An exposed β-strand poses an awkward chemical problem: its backbone offers hydrogen bonds, but a partner must also accommodate the mixed oily and charged side chains around it. The site on TonB, an energy transducer from Gammaproteobacteria, is such a strand, flanked by loops and a bit of helix.

Target sequence: MLKKQLILVIATLVVSGCASTKAPDEYTNLTVTQNELQSAKWQQLQRFVARYPISAASSSIDGCATVEYVITPQNEIKDLRIVTASHRDFADVVKKVVLRWKWSALPKNIIAQPVKTQTRFEFCLDKPNQPCALNIPVHACPGEDVLYSIGSVVKR

Starting 63-residue minibinder: RKFKFFFELIKKLKDDDITITAIESDVYEDDDGNKYYYYSADFKYKGKEFNATTIVYDDDDDQ

Structure prediction before any mutation:
Amino acid sequence: MLKKQLILVIATLVVSGCASTKAPDEYTNLTVTQNELQSAKWQQLQRFVARYPISAASSSIDGCATVEYVITPQNEIKDLRIVTASHRDFADVVKKVVLRWKWSALPKNIIAQPVKTQTRFEFCLDKPNQPCALNIPVHACPGEDVLYSIGSVVKR
Amino acid sequence: RKFKFFFELIKKLKDDDITITAIESDVYEDDDGNKYYYYSADFKYKGKEFNATTIVYDDDDDQ
């Protein structure tokens, strides 16, 4: 009974999975809706803010980064990219932050169609002789939806 | 340790309308073996969301 050469059914058809999901073109023409996440319909989304990157803080670097992304009616995040970043450390952290918000915990269909939006992150290193001005973005990143990360460094 | 450094930043806010939503502390070590202690808080102030992070490190230059 061992003559069955197992004919692999590898024919399993991998084909089925992939071809239909490369829809980057699907969102390319969406215009940016500023302040989308500040609308009351998103009130259940708790947006934790980026922690100041240790490497930037220890190097006395402040700045900003703006991330652009598409939110689907199923609360998936698509086409996430950095629009502007003053430093790589800021670009790296803001991408992770947006992706780590609790999108899957929200009700579905808050929006009826995909929405492209931006979130701007301002990074201010608080210093005794130059305290951070809260609620005032000061760097040259675009975006009207601003989250503020305040850092301070103490040497012992 | 009462989060002394972290609360110094928050005391600059004159409004009682601060809501702390998370607090965390940890230690990070860079590739050269230097240790950095951090204290981080997420909070809301005047309807907006913030993070404040204080990073503490030792300087071995006799201080």

Every structure and effect described here came from a model's prediction of the interface, not from measurement.

At the start, the binder's third strand paired with TonB from Y148 to R156, with its first helix on one side and its other strands on the other. A script applied each step to the incumbent, the best design so far, and only improvements were carried forward. Target residues are labelled TonB; all others are the binder's.

## Step 1: E49L+I55T

On strand 3, E49 lay against TonB R47, and I55 against TonB I54. Predicted affinity was higher, and this variant became the incumbent. L49 reached both TonB R47 and L147 and made a backbone hydrogen bond to TonB Y148, while T55 kept only its backbone bonds. Better packing and pairing at 49 may have outweighed the loss at 55.

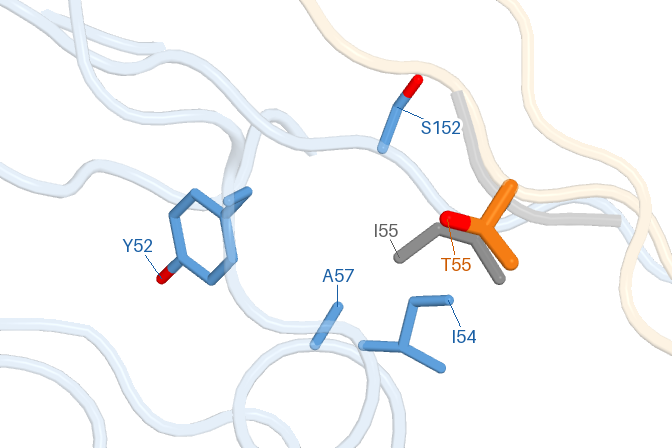
I55T near TonB Y52, I54 and S152, with the old side chain gray, the new one orange and target residues blue. Dashes in these pictures mark polar contacts in a single prediction; the description keeps to bonds found in a majority of the models.

## Step 2: L13F+Y36F

Helix residue L13 touched TonB L134, and Y36 on strand 2 touched TonB I54. Computed binding held about level. F13 shifted to TonB A133 and F36 kept its partner, suggesting that the tyrosine hydroxyl was dispensable.

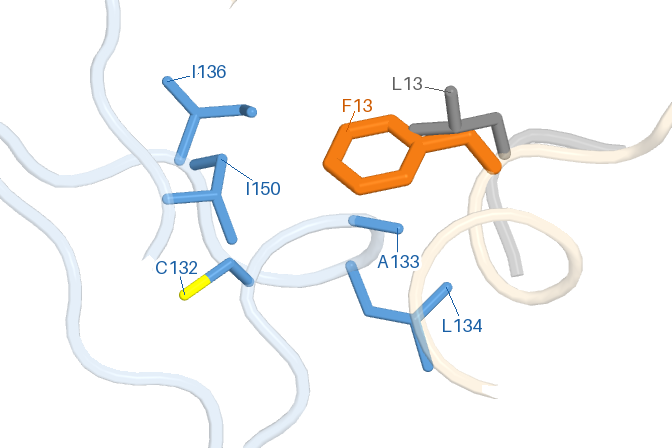
L13F beside TonB A133, L134 and I136.

## Step 3: F5E+F50Y

F5 in the helix rested on TonB V154, while F50 on strand 3 sat among TonB N135, Y148 and I150. The pair was predicted to bind worse. E5 only grazed the target, and Y50 left TonB I150 while hydrogen bonding to the TonB N135 backbone. Replacing an oily ring with a charge probably cost packing.

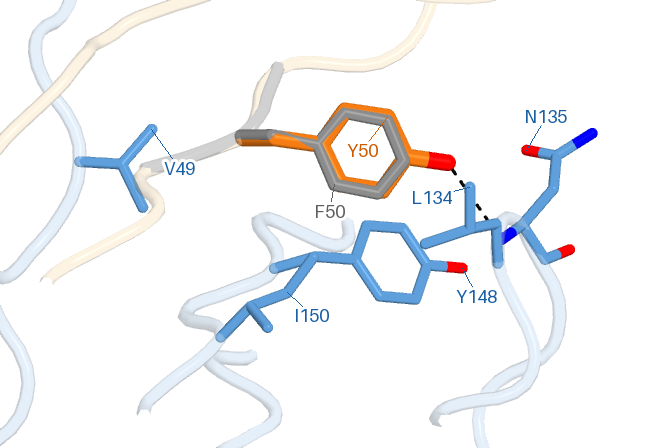
F50Y among TonB L134, N135, Y148 and I150.

## Step 4: Y38D+V56I

Y38 on strand 2 hydrogen bonded to TonB R51, and V56 on strand 3 leaned on TonB R156. Predicted affinity hardly moved. I56 kept its contact, but D38 nearly left the interface. A new salt bridge from D26 to TonB R51 may have compensated.

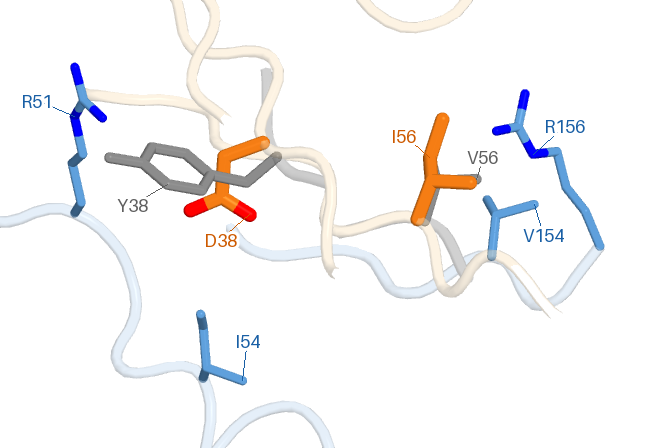
V56I and Y38D with TonB R51, I54, V154 and R156.

## Step 5: E24Q+L49K

E24 on strand 1 formed a salt bridge with TonB R51, and L49 lay against TonB R47 and L147. Computed binding went down sharply. Q24 managed only a hydrogen bond, and K49 retained its backbone bond without the packing. A lost charge pair and a lysine placed near an arginine could both have hurt.

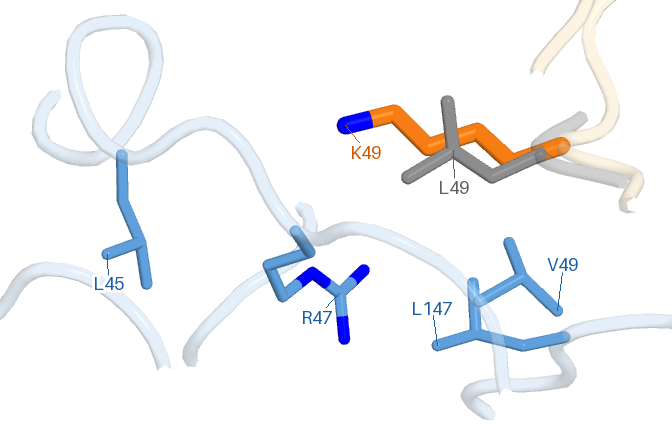
L49K near TonB R47 and L147.

## Step 6: F5V+K46H

F5 contacted TonB V154, and loop residue K46 brushed TonB N135. By the model, the variant was about as likely to bind. V5 preserved the contact and H46 had no lasting one, so a smaller hydrophobic residue seemed adequate at 5.

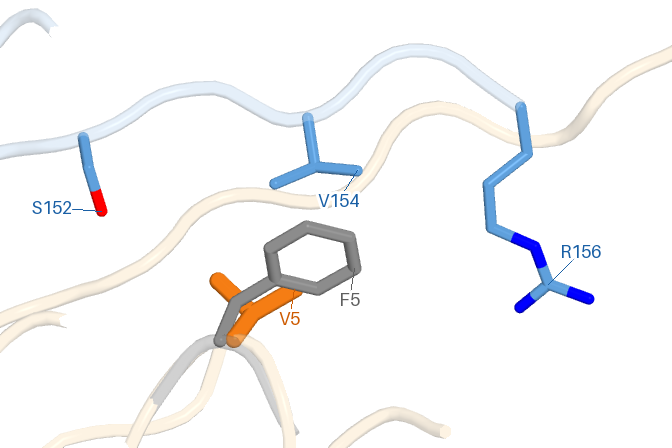
F5V beside TonB S152, V154 and R156.

## Step 7: L13W+T53E

L13 met TonB L134, while T53, midway along strand 3, made backbone bonds to TonB I150 and S152. Predicted affinity was far lower. The binder could not be placed reliably, so its new contacts are unknown. Tryptophan's bulk or a charge in the middle of the interface might have been responsible.

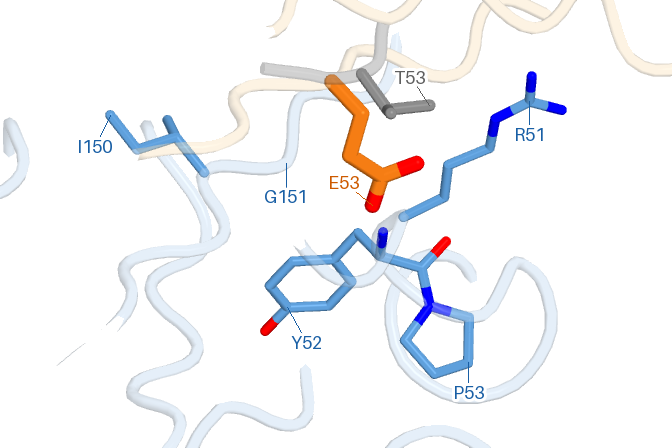
T53E laid onto the earlier design's pose, near TonB R51, Y52 and I150.

## Step 8: Y28T+F43L

Y28 on strand 1 touched TonB I54, and F43 on strand 2 just reached TonB I150. The design became less likely to bind, by the model. T28 kept its contact, L43 had no steady one, and Y38 lost its hydrogen bond to TonB R51. The phenylalanine may have supported the binder's own core, though the contacts leave the cause unclear.

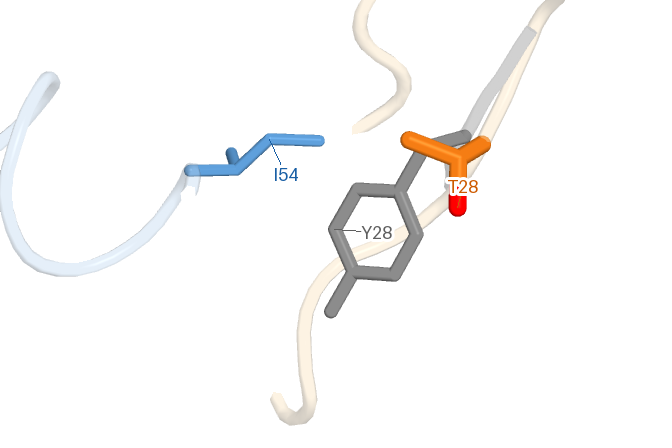
Y28T next to TonB I54.

## Step 9: Y45R+F50L

Y45 on strand 2 covered TonB L134, near where F50 met TonB N135, Y148 and I150. Computed binding went down. R45 merely skimmed TonB N135, L50 held only TonB Y148, and K48 lost its packing. Removing both rings probably left this patch poorly filled.

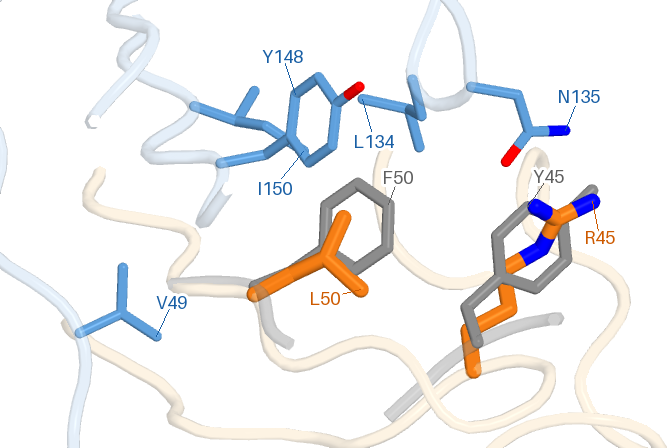
F50L and Y45R with TonB L134, N135, Y148 and I150.

## Step 10: Y36R+F50L

The same change at F50 was now combined with replacing Y36, which lay on TonB I54. This variant was predicted to bind much worse. R36 traded that packing for a hydrogen bond to TonB S58, and L50 touched only TonB L134. Both losses with F50L pointed to a need for a ring at 50, although neither isolated it.

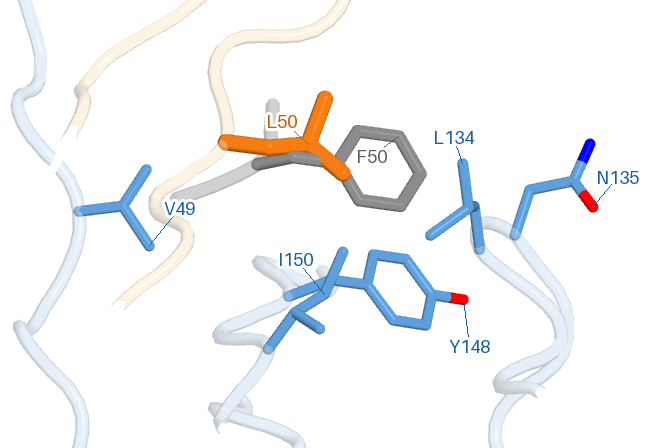
F50L amid TonB L134, N135, Y148 and I150.

## Step 11: L49W+Y57E

At opposite ends of strand 3, L49 contacted TonB R47 and L147, and Y57 lay along TonB K155. Predicted affinity was lower. E57 gained a salt bridge to that lysine, but W49 lost TonB L147 and the backbone bond to TonB Y148. D59 also lost its backbone bond, suggesting that the pairing frayed at both ends.

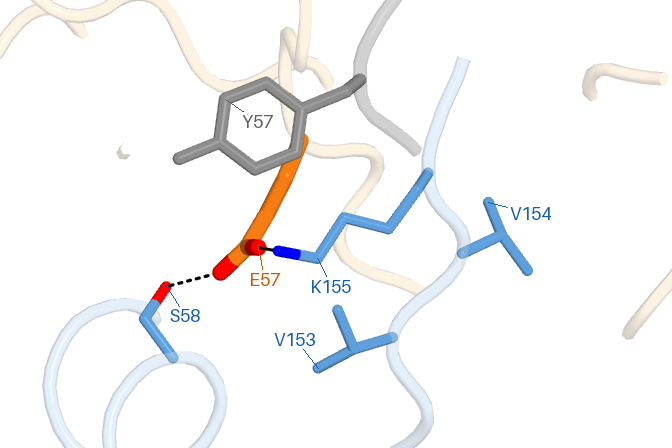
Y57E near TonB S58, V153 and K155.

## Step 12: S40R+K46E

S40 on strand 2 lightly touched TonB R51, as K46 did TonB N135. Computed binding fell steeply, and no trustworthy arrangement of the complex emerged. An arginine crowded against TonB R51 is a plausible cause, with no contacts to confirm it.

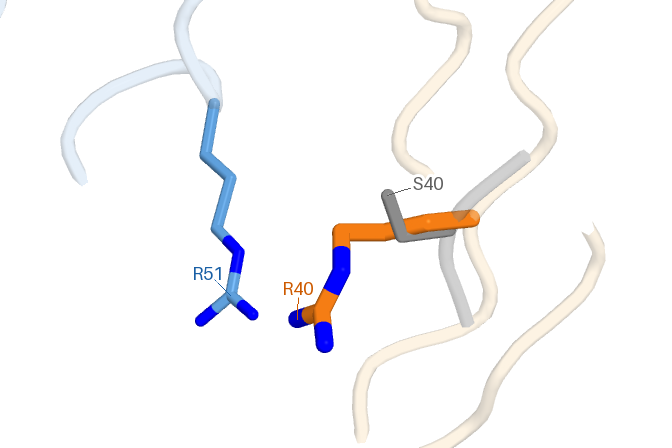
S40R beside TonB R51.

## Step 13: L9R+Y28K

Helix residue L9 rested on TonB I150, and Y28 on TonB I54. Predicted affinity was essentially unchanged. K28 made no lasting contact, while R9 formed a salt bridge to TonB D126 as K12 lost its own. One charge pair apparently replaced another.

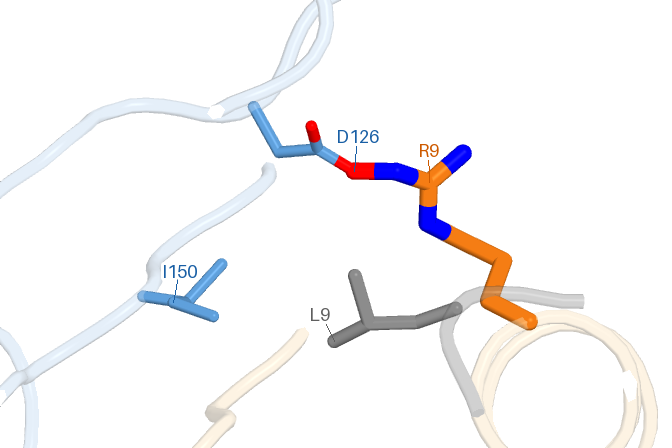
L9R with TonB D126 and I150.

## Step 14: F50Y+A52S

F50 sat against TonB N135, Y148 and I150, the last of which its strand neighbor A52 grazed. The variant was predicted to bind about equally well. Y50 kept TonB Y148 and I150 and hydrogen bonded to TonB N135, while S52 stayed marginal. Tyrosine thus looked acceptable, making F5E the likelier culprit in step 3.

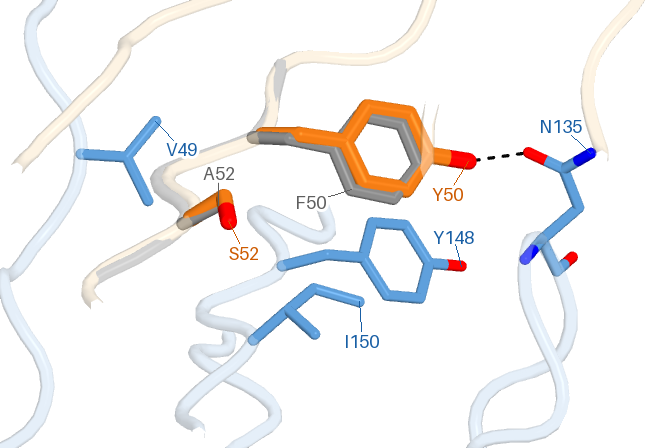
F50Y and A52S near TonB N135, Y148 and I150.

## Step 15: I10R+T54E

I10 in the helix had no regular target contact, and T54 on strand 3 hydrogen bonded to TonB S152. Computed binding went up, and both changes joined those from step 1 in the incumbent. R10 remained off the interface, E54 lay against TonB V154, and F5 moved from that valine to TonB D126 and I150. The helix may have settled more favorably, but the contacts offer no clear explanation.

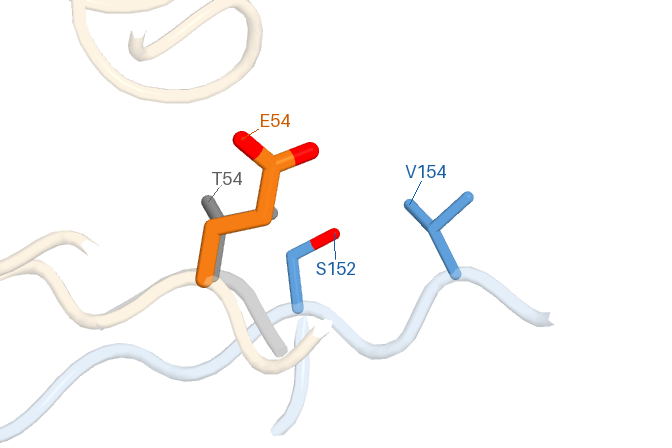
T54E beside TonB S152 and V154.

## Step 16: Y28F+L49M

Y28 still touched TonB I54, and L49 still touched TonB R47 and L147. The modelled likelihood of binding stayed about the same. F28 lost its contact, whereas M49 reproduced leucine's, as might be expected of a similarly sized nonpolar chain. New contacts from D42 and T53 perhaps offset the backbone bonds lost at T55.

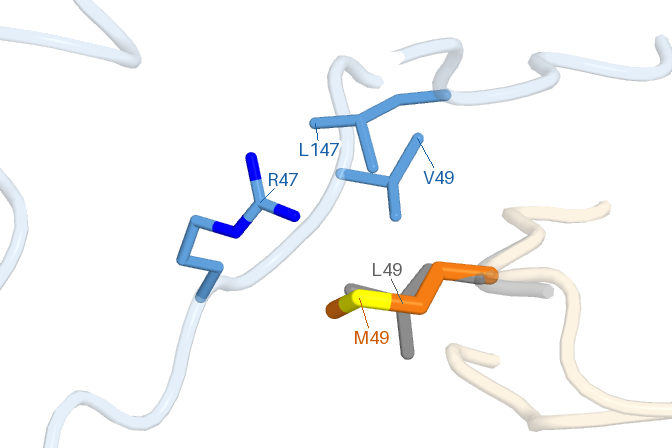
L49M among TonB R47, V49 and L147.

## Step 17: N51K+D60I

N51 on strand 3 nestled against TonB V49, A50 and R51, with backbone bonds to TonB Y148 and I150. Loop residue D60 touched TonB R156. By the model, binding became far less likely, and the binder's position was uncertain. A long, positive lysine may not fit beside TonB R51, though removing an acid near TonB R156 could also have mattered.

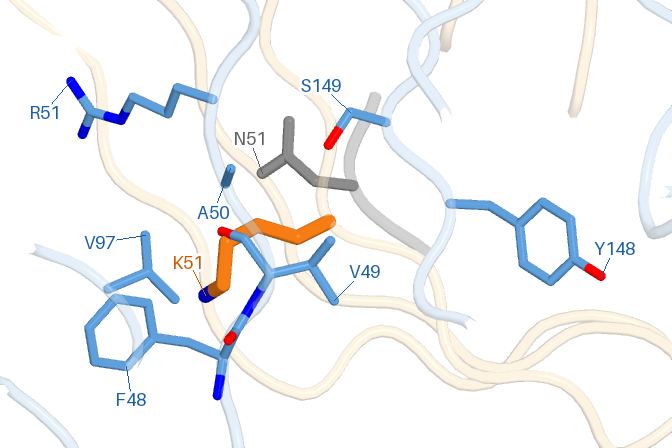
N51K laid onto the earlier design's pose, near TonB V49, A50, R51 and Y148.

## Step 18: T53Y+T55F

These strand 3 threonines contributed backbone bonds to TonB I150, S152 and V154. The variant was predicted to bind better and became the incumbent. The bonds survived, Y53 spread across TonB R51, Y52 and I54, and F55 also reached that isoleucine. The rings likely covered surface that threonine was too short to reach.

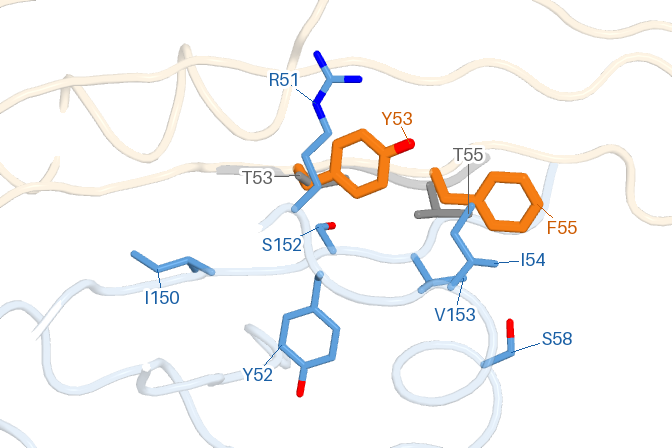
T53Y and T55F with TonB R51, Y52, I54 and S152.

## Step 19: L9R+Y53T

L9 now lay on TonB L134, and Y53 on TonB R51, Y52 and I54. Predicted affinity dropped. T53 kept only backbone bonds, while R9 and R10 formed salt bridges to TonB D126 and F5 shifted away from it. Since L9R had been tolerated in step 13, losing the tyrosine seems the likelier cause, although the background differed.

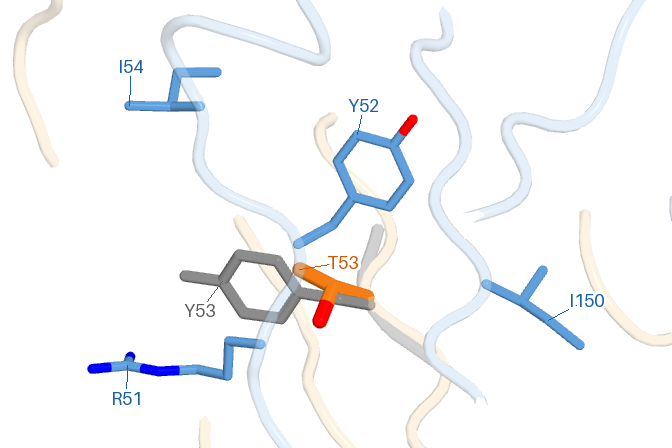
Y53T near TonB R51, Y52, I54 and I150.

## What TonB asks of a binder

The best design came from step 18. It carried I10R+E49L+T53Y+T54E+I55F relative to the start and was predicted to bind far better.

Final sequence: RKFKFFFELRKKLKDDDITITAIESDVYEDDDGNKYYYYSADFKYKGKLFNAYEFVYDDDDDQ

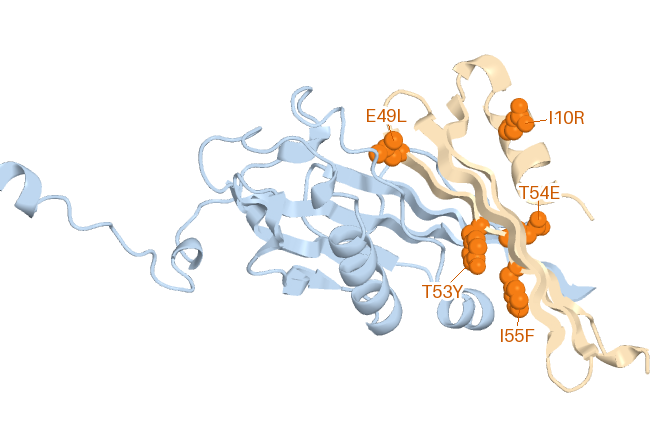
The final complex, with TonB pale blue, the binder pale orange and side chains that differ from the start as orange spheres.

The predictions favor a binder that pairs its backbone with TonB Y148 through R156, using positions 49, 51, 53, 55, 57 and 59, and adds side-chain packing along the way. They favor leucine or methionine at 49, phenylalanine or tyrosine at 50, and aromatic rings at 53 and 55 facing TonB I54. The best design also kept a hydrophobic residue at 5 and surrounded TonB R51 with acidic E24, small S40 and compact N51. R10 and E54 helped as a pair, for unclear reasons.

Because changes came in pairs, the warnings are inferences: avoid positive charge at 40, 49 or 51 near TonB's arginines, glutamate at 5 or 53, tryptophan at 13 or 49, and loss of the ring at 50. In these predictions, a new salt bridge was no improvement when packing or backbone pairing was lost along with it.